# Side-chain substitutions in a minibinder against a PASTA domain-containing protein

The target is a PASTA domain-containing protein from Actinomycetota.

Target sequence: MKFNQLRRSKGWIVLLATIIGLSYGGYTFVHRAVTTQVYVTNCGILDYKPTALLKYCADAGVRIDKIEWRTWSADGATGEGLYQINDCTPTCVAGKPHFADVEIILSKGKSIEGKKALTYISIKTKDGTNLPLSNSHSDEWPMELAG

Starting binder: SKELRKLIRQFRTEISKFQAELKARAKAAKKSPGNAIQFARLFRIQGPMLKKMQRKLKRLEAELKRLQ

All structures and outcomes here are computed predictions rather than measurements, and real binding may differ.

## 1. M53G

Binder M53, in helix 2, rests against target C43. With glycine here, the mutant ranks far worse than the start, which remains the parent. The model cannot place it reliably on the target. Glycine probably both removes a nonpolar contact and destabilizes the helix.

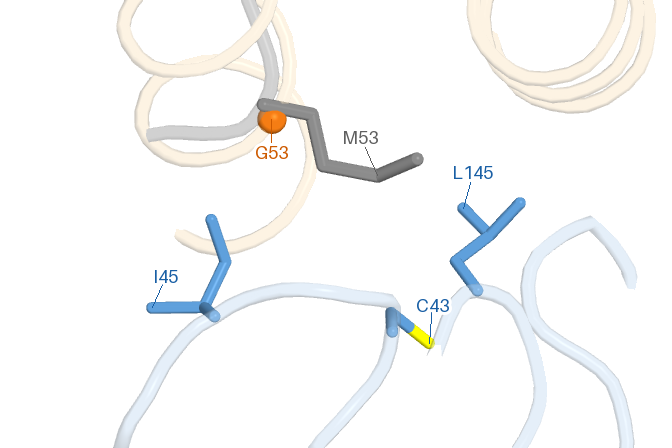
M53G overlaid on the parent's pose near target C43, I45 and L145, with the old side chain gray, the new residue orange and target residues blue. These views use one predicted model apiece and draw its polar contacts as dashes; the discussion ignores those that don't recur across predictions.

## 2. M49V

One helical turn away, binder M49 touches target N42 and C43. Valine is disfavored by the calculation, so methionine stays. No dependable binding geometry emerges, perhaps because short, branched valine cannot reach the surface that methionine covers.

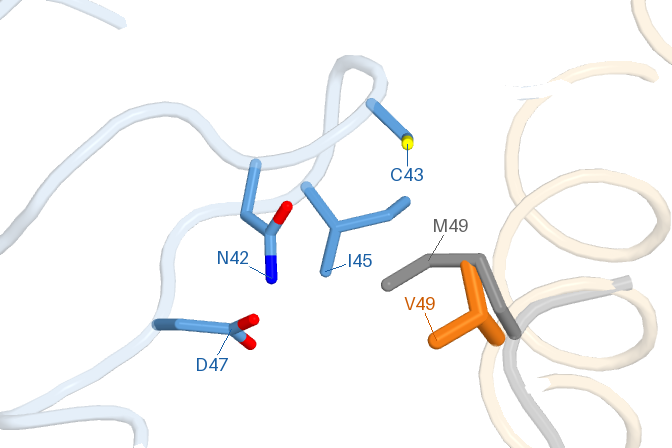
M49V beside target N42, C43, I45 and D47.

## 3. F18M

In helix 1, binder F18 lies against target A58. The methionine mutant is more likely to bind, by the model, and becomes the parent. M18 touches target C57 as well as A58, and binder Q46 gains a hydrogen bond to the C57 backbone. A flexible chain may fit this loop more closely than a rigid ring.

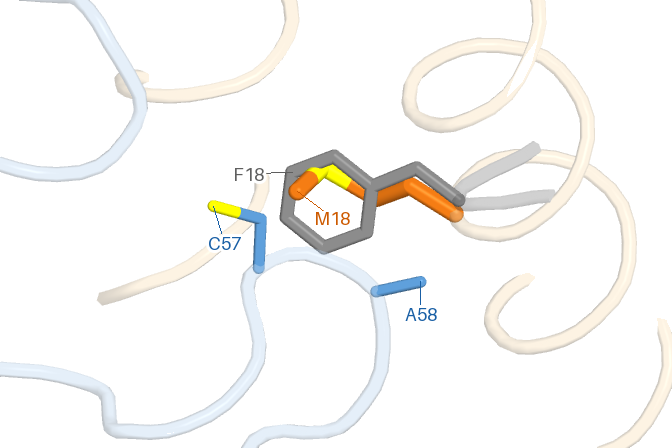
F18M with target C57 and A58.

## 4. K56A

Binder K56, in helix 2, hydrogen-bonds to the backbone of target G44, leans on target I45 and forms a salt bridge with target E113. Alanine ranks worse and is dropped. Only a faint contact with target I45 survives, suggesting that lysine's reach and charged tip are useful here.

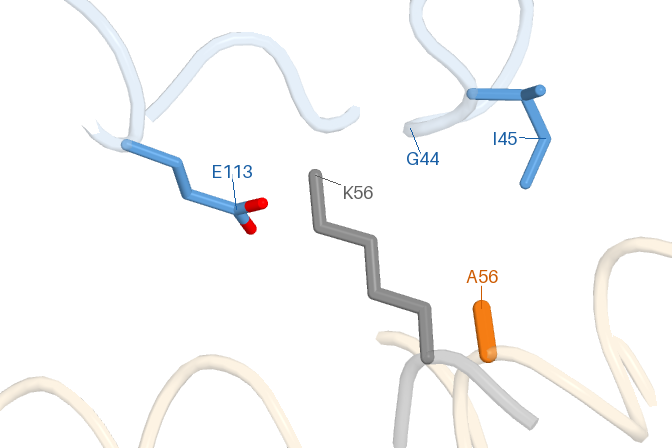
K56A near target G44, I45 and E113.

## 5. R59H

Farther along helix 2, binder R59 just grazes target E113. The histidine mutant ranks about the same, and the parent is kept. H59 has no lasting contact with the target, but there was probably little to lose.

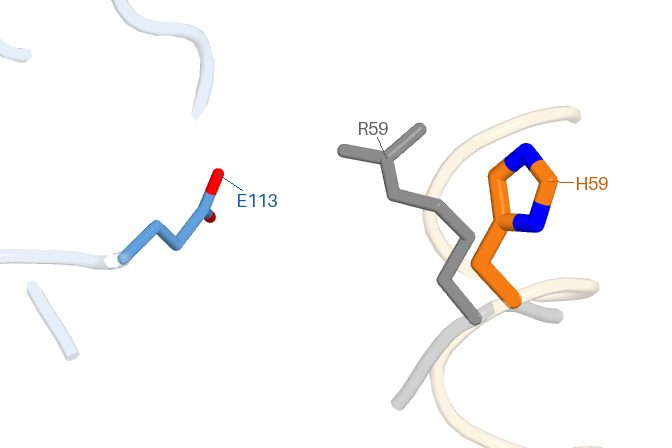
R59H and target E113.

## 6. R25M

Binder R25, in helix 1, hydrogen-bonds to the backbone of target C92 and contacts target V93. The calculation has no clear preference for methionine, so arginine stays. M25 still meets V93 without the hydrogen bond, while binder E21, A28 and N35 pick up target D59, T91 and V93, respectively. These gains may offset the loss.

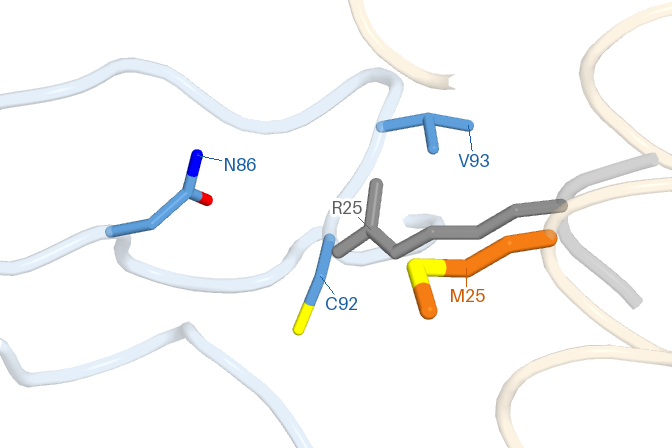
R25M beside target N86, C92 and V93.

## 7. R41D

Binder R41, in helix 2, has no consistent partner on the target. Reversing its charge is favored by the calculation, and this mutant becomes the parent. D41 forms a salt bridge with target R63, although it also lies near the negative target D65. Binder R44 gains its own salt bridge to D65. Better charge pairing with this strand is the likely benefit.

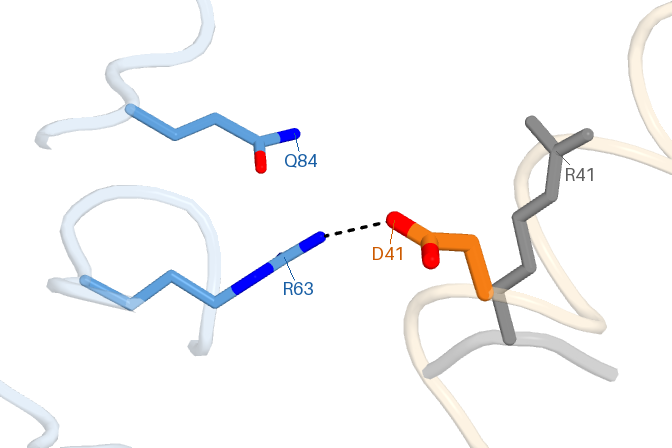
R41D with target R63 and Q84.

## 8. K52I

Binder K52, in helix 2, runs along target I45 and forms a salt bridge with target D47. The isoleucine mutant is far less likely to bind, by the model, and is set aside. Its placement on the target is uncertain. Isoleucine offers nonpolar surface but cannot pair with D47, which plausibly explains the decline.

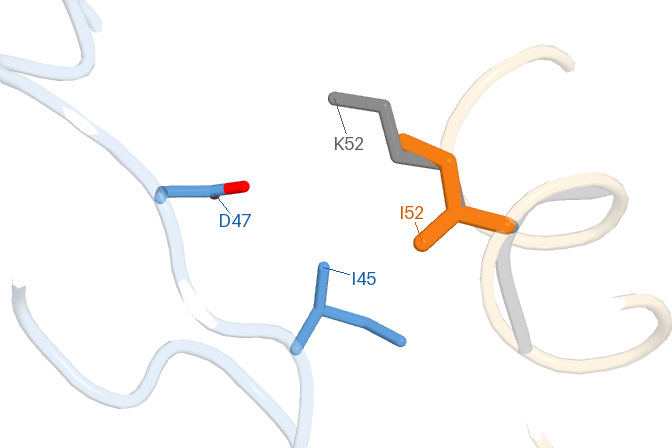
K52I overlaid on the parent's pose near target I45 and D47.

## 9. R44M

In helix 2, binder R44 pairs with target D65 while sitting near the positive target R63. Methionine ranks worse, leaving the parent in place. M44 makes no stable target contact, and binder D41 loses both its bridge to R63 and its proximity to D65. The neighboring salt bridges appear to support each other.

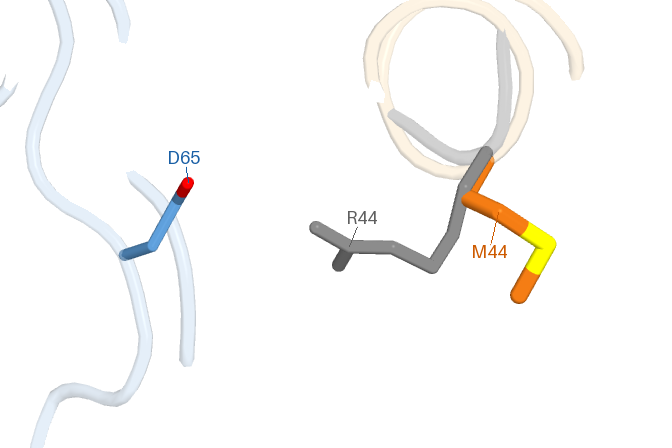
R44M and target D65.

## 10. N35K

Binder N35, in helix 2, only brushes target V93. Lysine leaves the ranking essentially unchanged and is not carried forward. K35 hydrogen-bonds to the V93 backbone, while binder I45 loses touch with target L54. The changes may cancel, or a hydrogen bond at the edge may simply be worth little.

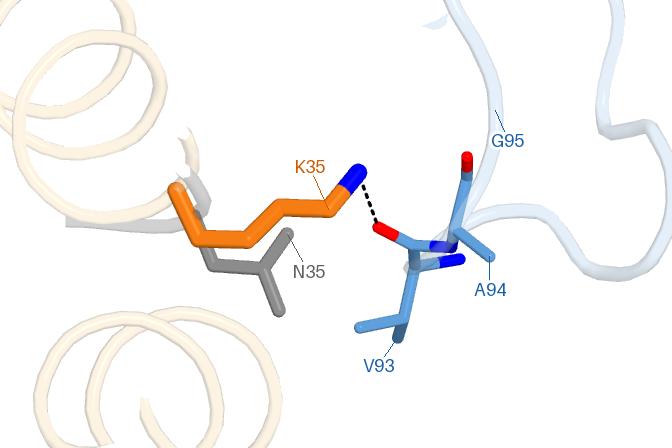
N35K near target V93, A94 and G95.

## 11. L42F

Binder L42, in helix 2, sits against target A60. Phenylalanine ranks better and joins F18M/R41D in the parent. Its ring covers target D59 and A60. Elsewhere, binder E21 reaches D59 and binder M49 reaches target L54, while binder M53 leaves target C43. The broader side chain probably seats the binder more fully against the loop.

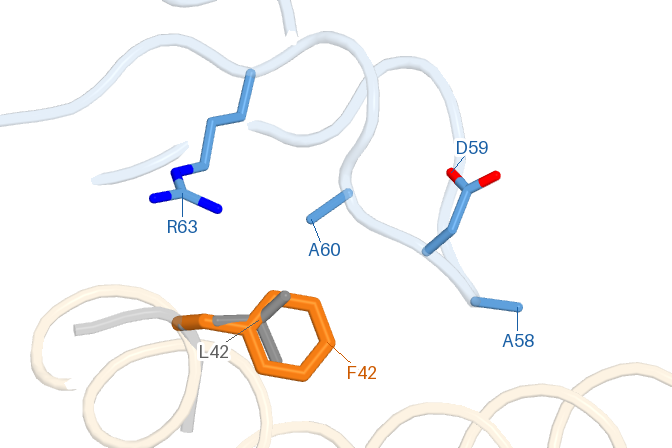
L42F with target A58, D59, A60 and R63.

## 12. R25L

Binder R25 still hydrogen-bonds to the target C92 backbone and touches target V93. Leucine is disfavored by the calculation and is not kept. L25 retains only the V93 contact. Binder E21 and F42 lose target D59, binder Q46 trades target A60 for L54, and binder E14 approaches the like-charged target E144.

Methionine also lacked the hydrogen bond yet was tolerated, albeit in an earlier parent. Leucine's shorter, branched shape and the accompanying shifts may therefore matter more than that bond.

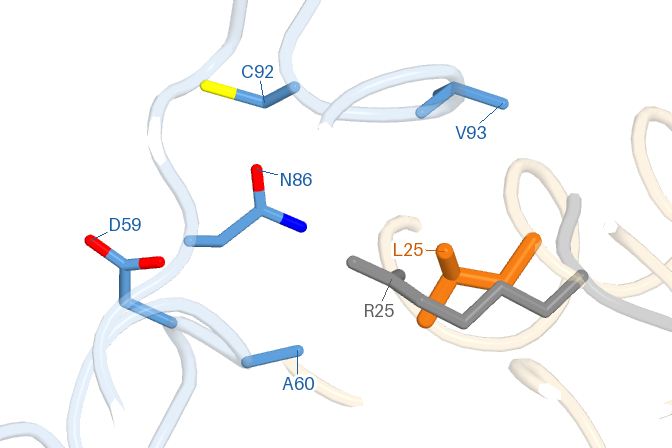
R25L among target D59, A60, N86, C92 and V93.

## 13. E21N

Binder E21, in helix 1, contacts target D59. The asparagine mutant is about as likely to bind, by the model, so the parent stands. N21 keeps that contact and adds a hydrogen bond to the backbone of target A58. The contacts do not explain why this brings no gain.

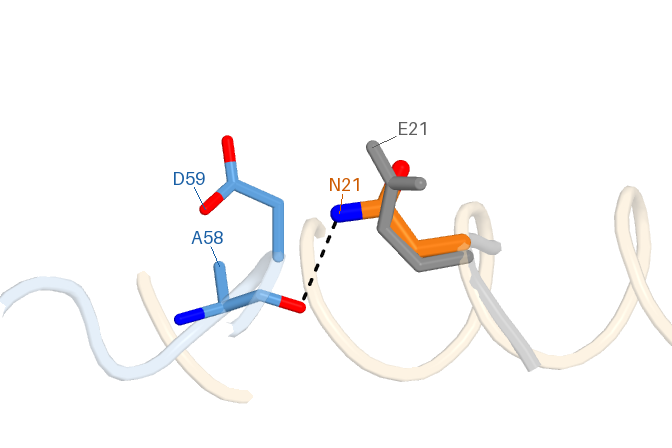
E21N beside target A58 and D59.

## 14. I45H

Binder I45, in helix 2, nestles against the target strand residues A52 and R63. Histidine ranks worse, and isoleucine stays. H45 only skims A52, binder R44 loses its bridge to target D65, and binder M49 loses target I45. Binder E14 also nears target E144. A polar ring seems to fit poorly where isoleucine supplies compact nonpolar bulk.

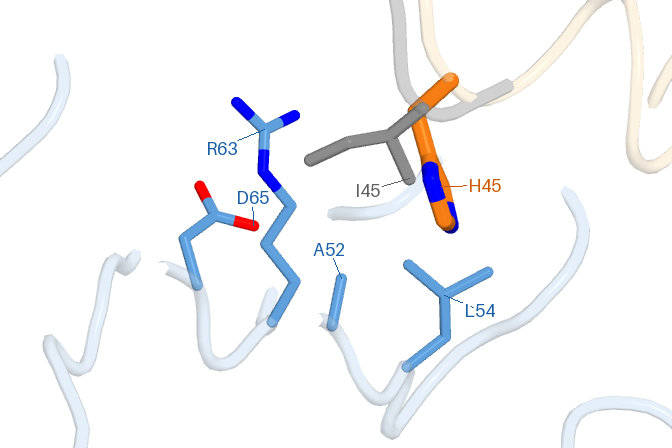
I45H with target A52, L54, R63 and D65.

## 15. D41W

In the current parent, binder D41 lies near target D65 and no longer shows its bridge to target R63. Tryptophan is strongly disfavored by the calculation and is discarded. W41 contacts target A60 and R63, but binder I45 loses target A52 and R63, and binder R44 loses its bridge to D65. Binder E14 nears target E144, and binder K56 gains a hydrogen bond to the target G147 backbone. The large ring probably displaces neighbors whose contacts are worth more than its own.

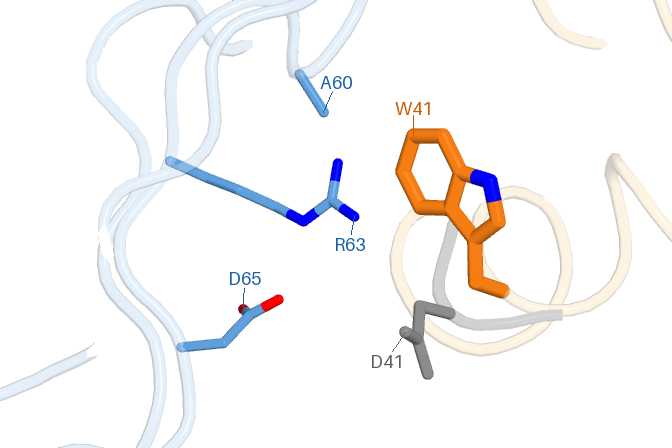
D41W near target A60, R63 and D65.

## 16. F42T

Binder F42 covers target D59 and A60. The threonine mutant is less likely to bind, by the model, so phenylalanine remains. T42 makes only glancing contact with target A60 and R63. The shifts seen with L42F reverse: binder E21 and M49 lose target D59 and L54, and binder M53 returns to target C43. Binder R25 gains a hydrogen bond to the target V93 backbone, and binder E14 approaches target E144. Threonine is probably too small to cover the loop.

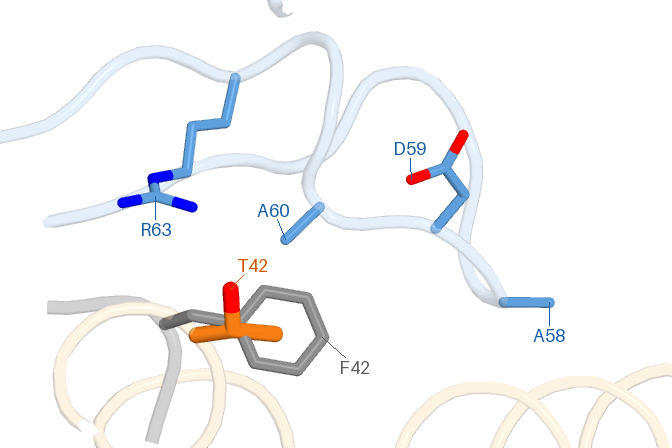
F42T beside target A58, D59, A60 and R63.

## What the target wants from a binder

The best design in the series carries F18M/R41D/L42F. It ranks far better than the start, and its interface is predicted with confidence.

Final binder: SKELRKLIRQFRTEISKMQAELKARAKAAKKSPGNAIQFADFFRIQGPMLKKMQRKLKRLEAELKRLQ

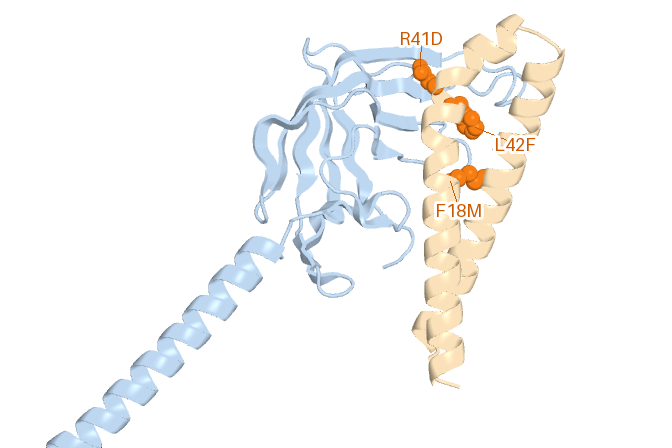
The final complex, with the target pale blue, the binder pale orange and the F18M/R41D/L42F side chains as orange spheres.

The predictions favor nonpolar side chains of the right shape. Against the target loop from C57 to A60, they prefer flexible methionine at binder position 18 and broad phenylalanine at 42, while binder Q46, never itself varied, hydrogen-bonds to the loop's backbone. Binder I45 suits target A52 and R63, and the long binder side chains M49 and M53 cover the target stretch from N42 to I45.

Around these contacts, the predictions favor complementary charges: binder K52 with target D47, binder K56 with target E113, and binder R44 with target D65. At binder position 41, small, acidic aspartate is preferred to arginine or tryptophan, even though its own salt bridge does not persist. Binder position 25 seems to suit a long chain such as arginine or methionine, while the substitutions tried at 21, 35 and 59 make little difference.

The calculation disfavors shortening the central nonpolar side chains, replacing the salt-bridging lysines or arginine with nonpolar residues, putting histidine at binder position 45, and adding bulk at 41 that costs its neighbors their contacts.